# Antibody Fv variants against a Cyclophyllidea profilin

A loop lysine stood out at the modelled binding site on profilin from Cyclophyllidea: the starting antibody Fv surrounded it with an aspartate, a tyrosine, an arginine and the backbone of a proline. All structures and binding outcomes described here were predicted by computation rather than measured.

Target sequence: MSWNEIVESILKYNGASCACLAGIDGNIWASSPDFKPTQAEILKMIKVASGTEAESFTVNGKKVITVKCGDNELSATGNDYAVDVRVLKTMVIITGNSKPKDIPGVNRLLATAGNAMAEHLSHSGY

Starting design: VH: QVQLQQSGPRLVRPSQTLSLTCAISGDSISTGGSLWSWIRQSPSRGLEWLGRTYYLLKWKNDYAVSVKSRITVNPDTSRNQFTLQLNSVTPEDTALYYCARTVVSPEFPGFKYWGQGTLVTVSS VL: QSALTQPASVSGSPGQSITISCTGTSSDVGRDFAATWYQQHPDKAPKVLLYYNSIRPSGVSSRFSGSKSGNTASLTISGLQAEDQADYHCSSYKTPDELVFGGGTKLTVL

The predicted pose of the binder on its target:
Amino acid sequence: MSWNEIVESILKYNGASCACLAGIDGNIWASSPDFKPTQAEILKMIKVASGTEAESFTVNGKKVITVKCGDNELSATGNDYAVDVRVLKTMVIITGNSKPKDIPGVNRLLATAGNAMAEHLSHSGY
Amino acid sequence: QVQLQQSGPRLVRPSQTLSLTCAISGDSISTGGSLWSWIRQSPSRGLEWLGRTYYLLKWKNDYAVSVKSRITVNPDTSRNQFTLQLNSVTPEDTALYYCARTVVSPEFPGFKYWGQGTLVTVSS
Amino acid sequence: QSALTQPASVSGSPGQSITISCTGTSSDVGRDFAATWYQQHPDKAPKVLLYYNSIRPSGVSSRFSGSKSGNTASLTISGLQAEDQADYHCSSYKTPDELVFGGGTKLTVL
């Protein structure tokens, strides 16, 4: 199984239209087409997920507003993206939707995918 | 090439603290995404993961429930090493002790690098 | 006492296939059981054979394969060779913060 196949499995969840898997160093292991947050953006998301407060930040160059953060989890939304971020010991799981206004409750759907993948990968040694 | 070199006493008396050191060469202990573990092996218990240290915004630890009250694993970034301290040892702590590293890469999430092993005997 | 149960020993003849099981005896492994398999020759540290139940690191022979069904992971070695004689260990995370090993399986090649 490749990391591209794991991205594909994330995209099968309701509400998930983009995804990015990266090392905790911010280097991307795999991502869906046209969704490639920068290393600086990924490192920022790690800090916000840990509880470092930020009202807003960028994902793939687009502004999002923090909805909820802490305990290595982050939910954020904006005009161009909604994202759910899970920080594991060695990697980061970013699950998103590129048309968040089209899906009511999209952040809750992304959290379902994020929870499932975080549970799975954390029990695999990530 | 990454190598883990262990050192420490091979005989420890009951009730004392077992202390071992794992020196790292070929990479920095501060490399993000690495988990630095202690594992022991005995004929009666097989392999037994004891605990680890790792860096995620700060240094953190996880310990096996069976030893949690007695174990400390510490990084020493200035000497590029990490240590095991196991308090209040009994003869049941007699084992071959390994340090090991899990390096986060897309392809290798297990214990890829191991020290040479240190047989520690706990006896009067 | 191990949270993961392996057979104590297995044997096979050169050229045969054998399978070693690793079963969670509690809720330690849940529905997302992900085993890591190690090979250990005498007087040496373990070496990773498989991770995530079935993925081989670079340099590991395709004769080693793995699968999972429920709470049981399986390591299969096809085309047994003399150098496959070793101890085999499985591991899994009991929680994200606590790793456990199976009791180990001694493979004898006849």
């Amino acid at each position: 199984m490749s990391w591209n196949e794991i991205v594909e499995s994330i995209l099968k969840y309701n509400g998930a239209s983009c995804a990015c898997l990266a090392g905790i160093d911010g280097n991307i292991w795999a991502s869906s087409p046209d969704f490639k947050p920068t290393q600086a953006e990924i490192l920022k998301m790690i800090k916000v997920a840990s509880g470092t407060e930020a009202e807003s930040f960028t994902v793939n160059g687009k502004k999002v507003i923090t909805v909820k953060c802490g305990d290595n989890e982050l939910s954020a939304t904006g005009n161009d993206y909604a994202v759910d971020v899970r920080v594991l010991k060695t990697m980061v799981i970013i699950t998103g939707n590129s048309k968040p206004k089209d899906i009511p409750g999209v952040n809750r759907l992304l959290a379902t995918a994020g929870n499932a993948m975080a549970e799975h990968l954390s029990h695999s040694g990530y | 090439q990454v190598q883990l070199q262990q050192s420490g006493p091979r005989l420890v008396r009951p009730s004392q603290t077992l202390s071992l050191t794992c020196a790292i060469s070929g990479d920095s202990i501060s490399t993000g995404g690495s988990l630095w573990s202690w594992i022991r092996q005995s004929p009666s218990r097989g392999l037994e993961w004891l605990g680890r240290t790792y860096y995620l915004l700060k240094w953190k630890n996880d310990y096996a429930v069976s030893v949690k009250s007695r174990i400390t694993v510490n990084p020493d970034t200035s000497r590029n090493q990490f240590t095991l301290q196991l308090n209040s040892v009994t003869p049941e702590d007699t084992a071959l002790y390994y340090c090991a590293r899990t390096v986060v890469s897309p392809e290798f999430p297990g214990f890829k690098y191991w020290g040479q092993g240190t047989l520690v005997t706990v006896s009067s | 006492q191990s949270a993961l149960t392996q057979p104590a020993s297995v044997s096979g003849s050169p050229g045969q296939s054998i399978t070693i099981s690793c079963t969670g005896t509690s809720s330690d492994v849940g529905r997302d059981f992900a085993a890591t398999w190690y090979q250990q020759h005498p007087d040496k540290a373990p070496k990773v054979l498989l991770y995530y139940n079935s993925i081989r690191p670079s340099g590991v022979s395709s004769r080693f394969s793995g699968s999972k069904s429920g709470n049981t992971a399986s390591l299969t070695i096809s085309g047994l060779q003399a150098e496959d004689q070793a101890d085999y260990h499985c591991s899994s995370y009991k929680t994200p913060d606590e790793l456990v090993f199976g009791g180990g399986t001694k493979l004898t090649v006849l």

Numbering is sequential along each chain. Antibody residues carry the prefix VH or VL, while target residues, such as that lysine, K89, carry none. Each step was compared with the template, the best design up to that point.

## Step 1: VH L35->K

Introducing VH L35->K gave a large decline in predicted binding. The CDR-H1 leucine had rested against T90, next to K89, whereas the variant could not be placed reliably on the target. A positive charge may be poorly tolerated so near the target lysine, although no dependable structure supported that inference.

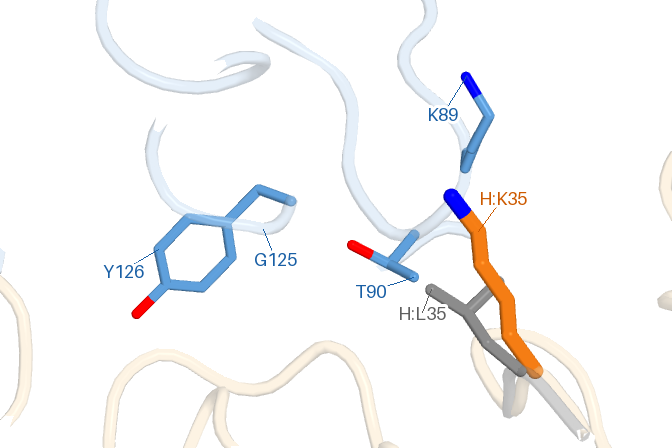
VH L35->K near K89, T90, G125 and Y126, with the variant overlaid on the earlier pose (old side chain gray, new orange, target residues blue). The close-ups each come from a single predicted structure, whose polar contacts are dashed; only those that persist from model to model count as bonds in the text.

## Step 2: VH R52->V and VH Y54->N

Swapped into the template, VH R52->V and VH Y54->N severely impaired modelled binding. Both original CDR-H2 residues had lain against K89, the arginine despite its like charge, and without them the binding orientation became uncertain. Losing two large side chains probably outweighed any relief of charge repulsion, but their separate effects were not resolved.

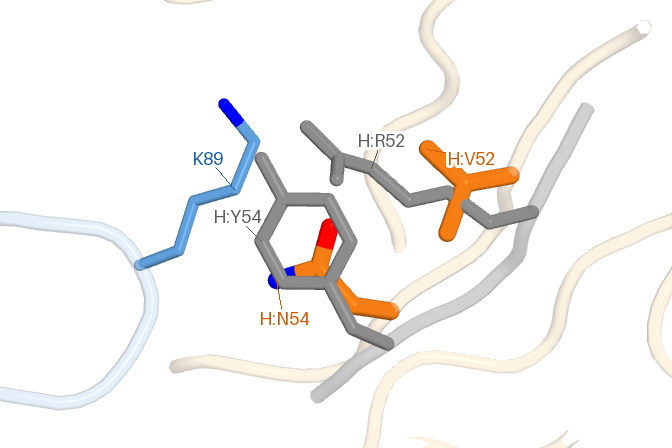
VH R52->V and VH Y54->N beside K89.

## Step 3: VH S105->G

Following VH S105->G, the complex showed improved predicted binding, and the mutation was carried forward. The CDR-H3 serine had only grazed Y126, and the glycine grazed both W29 and Y126. Such marginal contacts explained little. Glycine, which lacks a side chain and permits unusual backbone angles, may have let the loop settle more comfortably.

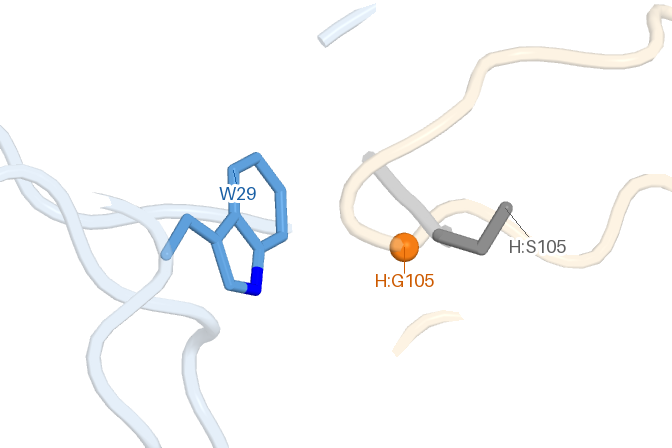
VH S105->G beside W29.

## Step 4: VH Y54->W

The effect of VH Y54->W on computed binding, judged against the template, was a reduction. Tryptophan still lay against K89, and VH P106 gained contact with W3. However, VH L56 lost V87, VH L57 lost I46 and VH V104 lost Y126. The larger ring may have displaced the neighboring CDR-H2 leucines from their hydrophobic partners.

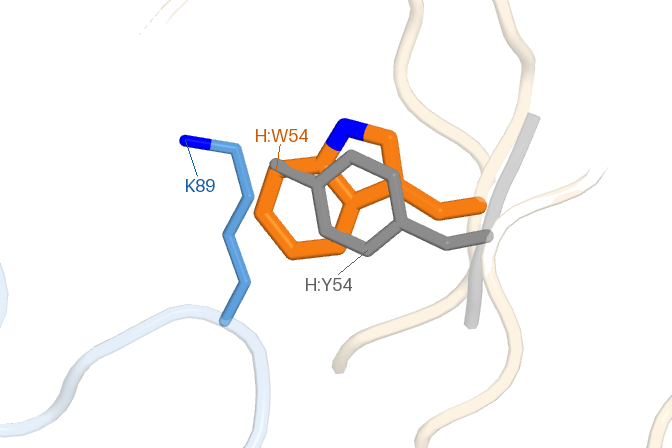
VH Y54->W next to K89.

## Step 5: VH P106->M and VL I55->F

Introducing VH P106->M and VL I55->F brought a decline in predicted binding. The CDR-H3 proline had formed a backbone hydrogen bond to W3 and leaned on W29, while methionine held no lasting contact. In CDR-L2, phenylalanine packed against M1, which isoleucine had only brushed. The loss at the tryptophans plausibly outweighed this gain, though neither mutation was tested alone.

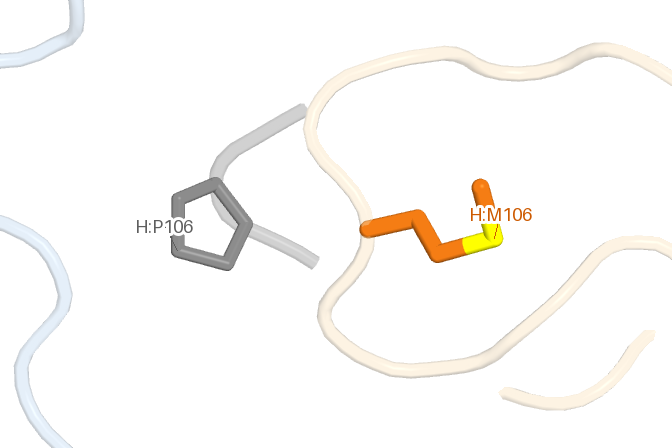
VH P106->M, with the old binder overlaid on the new pose and no target residue near enough to draw.

## Step 6: VH V103->P

Placed in the template, VH V103->P boosted modelled binding and was retained. Neither residue at this CDR-H3 position made a stable target contact. Nearby, VH P106 gained packing against W3, while VH V104 lost T90 and Y126. Because proline restricts the backbone, the benefit may have come indirectly, through a loop shape better suited to the tryptophans.

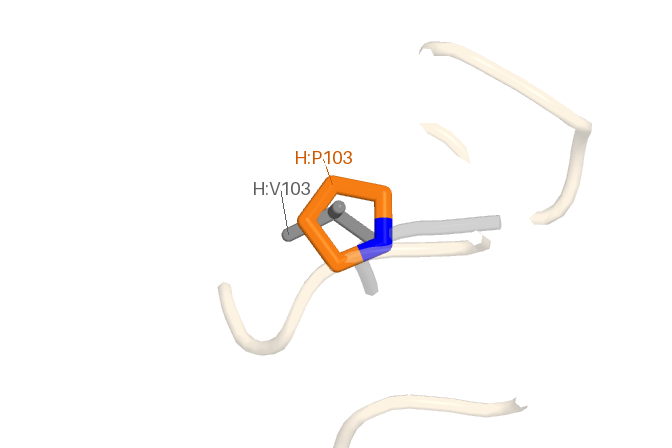
VH V103->P, with no target residue close enough to show.

## Step 7: VL P96->H

Following VL P96->H, the complex showed greatly impaired predicted binding. The CDR-L3 proline had sat against the helical residues S122 and H123. Histidine exchanged that packing for a hydrogen bond to S122 and a backbone hydrogen bond to K89. These polar contacts apparently could not replace the fit or rigidity of the proline ring.

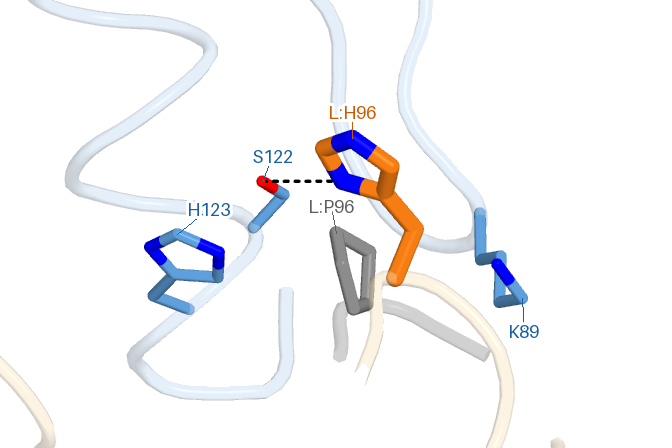
VL P96->H among K89, S122 and H123.

## Step 8: VL P96->T

The effect of VL P96->T on expected binding was a reduction. Threonine gave up the contacts with S122 and H123 and formed no persistent new ones. Since this small residue also fell short, the preference for proline probably reflected more than size.

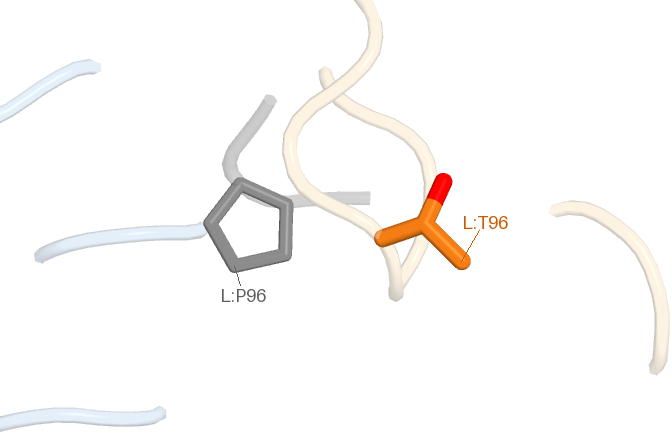
VL P96->T, with the old binder superimposed on the new pose and no target residue within drawing range.

## Step 9: VH P106->L

Introducing VH P106->L produced a decline in computed binding. Leucine preserved the packing against W3 and W29 and the backbone hydrogen bond to W3, but lacked the one that proline made to Y126 in this template. Hydrophobic contact alone therefore seemed insufficient, and proline may also have held CDR-H3 in shape.

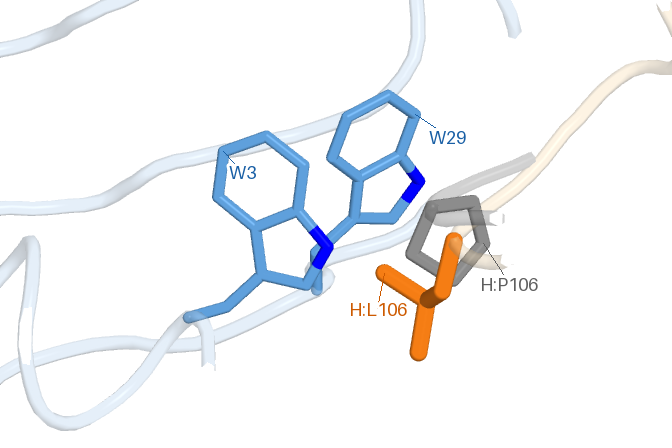
VH P106->L against W3 and W29.

## Step 10: VH E107->Y and VL P96->Q

Swapped into the template, VH E107->Y and VL P96->Q sharply impaired predicted binding. In CDR-H3, tyrosine merely skimmed Y126, as glutamate had, and VH P109 gained contact with S124. Glutamine stayed against S122, hydrogen bonded to it and added a backbone hydrogen bond to K89, but lost H123. The resemblance to the histidine variant pointed to the VL mutation, although a contribution from VH could not be excluded.

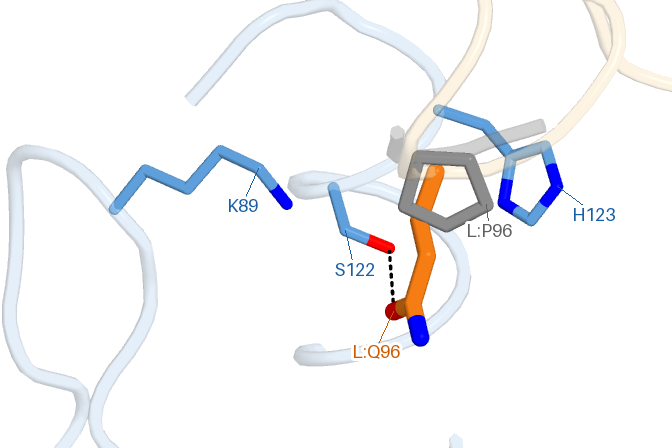
VL P96->Q with K89, S122 and H123.

## Step 11: VH S34->A and VL Y52->G

Following VH S34->A and VL Y52->G, the complex showed improved modelled binding, and both entered the template. Neither serine nor alanine in CDR-H1 engaged the target consistently. The CDR-L2 tyrosine had packed against M1, H120 and S124 and hydrogen bonded to H120, and glycine kept none of this. The contacts did not explain the gain, and neither mutation could be credited alone.

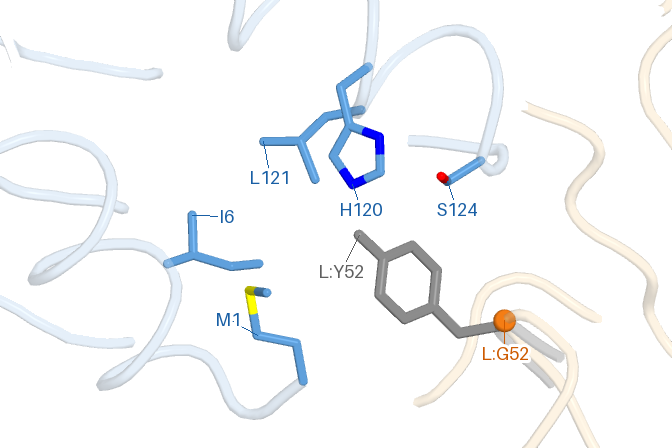
VL Y52->G near M1, I6, H120, L121 and S124.

## Step 12: VH K60->S

The effect of VH K60->S on predicted binding was roughly neutral, so the template kept its lysine. That CDR-H2 residue had made only glancing contact with N72, and serine had no stable partner, consistent with a peripheral position.

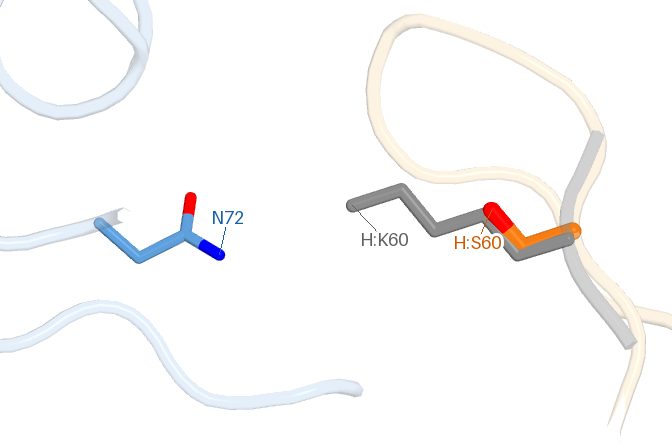
VH K60->S near N72.

## Step 13: VH G32->L

Introducing VH G32->L gave no appreciable shift in computed binding, and the mutation was not retained. The CDR-H1 glycine had scarcely reached I24, whereas leucine packed against both I24 and D25. The added contact may have been offset by the loss of glycine's backbone freedom.

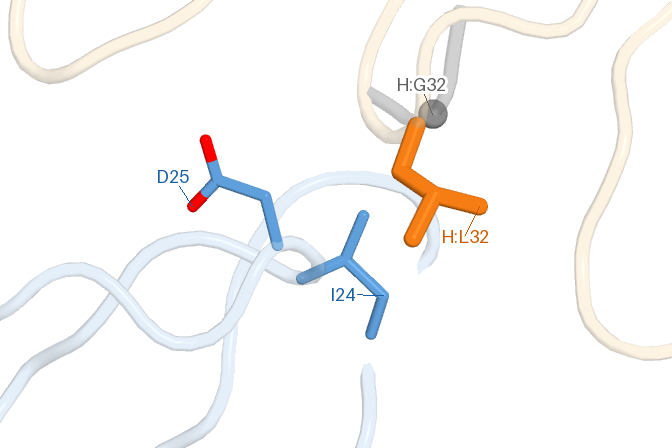
VH G32->L beside I24 and D25.

## Step 14: VH G105->W

Placed in the template, VH G105->W impaired predicted binding. Glycine had lightly touched W29, but tryptophan found no steady partner. The adjacent VH P106 also lost its backbone hydrogen bond to W3 and its packing against W3 and W29. Together with the advantage of glycine over serine, this suggested that the loop had little room for a side chain here.

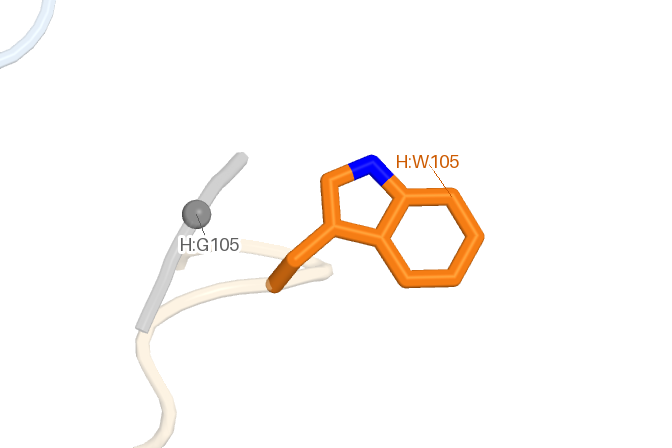
VH G105->W, with the old binder overlaid on the new pose and no target residue near enough to appear.

## The highest-ranked design

The best design was the template formed in step 11, carrying VH S34->A, VH V103->P, VH S105->G and VL Y52->G. Its predicted binding was far better than that of the start, and its interface was modelled with confidence.

Final design: VH: QVQLQQSGPRLVRPSQTLSLTCAISGDSISTGGALWSWIRQSPSRGLEWLGRTYYLLKWKNDYAVSVKSRITVNPDTSRNQFTLQLNSVTPEDTALYYCARTPVGPEFPGFKYWGQGTLVTVSS VL: QSALTQPASVSGSPGQSITISCTGTSSDVGRDFAATWYQQHPDKAPKVLLYGNSIRPSGVSSRFSGSKSGNTASLTISGLQAEDQADYHCSSYKTPDELVFGGGTKLTVL

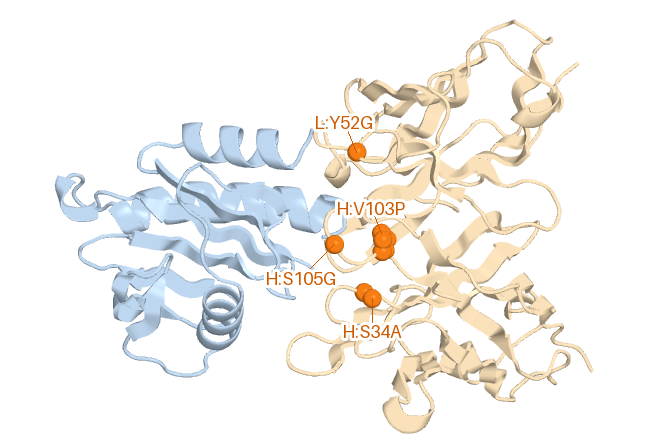
The final complex, with the target pale blue, the binder pale orange and side chains that differ from the start as orange spheres.

## What the predictions favored

Around K89 and T90, the predictions favored a nonpolar leucine at VH 35, the arginine and tyrosine pair at VH 52 and VH 54, and no larger ring at VH 54. At W3 and W29, they favored a CDR-H3 with proline at VH 106 making the contact, supported by glycine at VH 105 and proline at VH 103. Against S122 and H123, proline at VL 96 outranked every replacement tried.

Several unvaried residues completed the interface. VL D97 formed a salt bridge with K89, VH L56 covered I24 and V87, and VH L57 met I46 and K47. The rings of VL Y93 and VH P109 lined the stretch from H123 to Y126.

The predictions disfavored lysine at VH 35, shortening both CDR-H2 residues beside K89, bulk at VH 105 and replacing VH P106 or VL P96. Extra hydrogen bonds or packing did not by themselves improve modelled binding, which appeared to depend more on the shape and fit of the loops.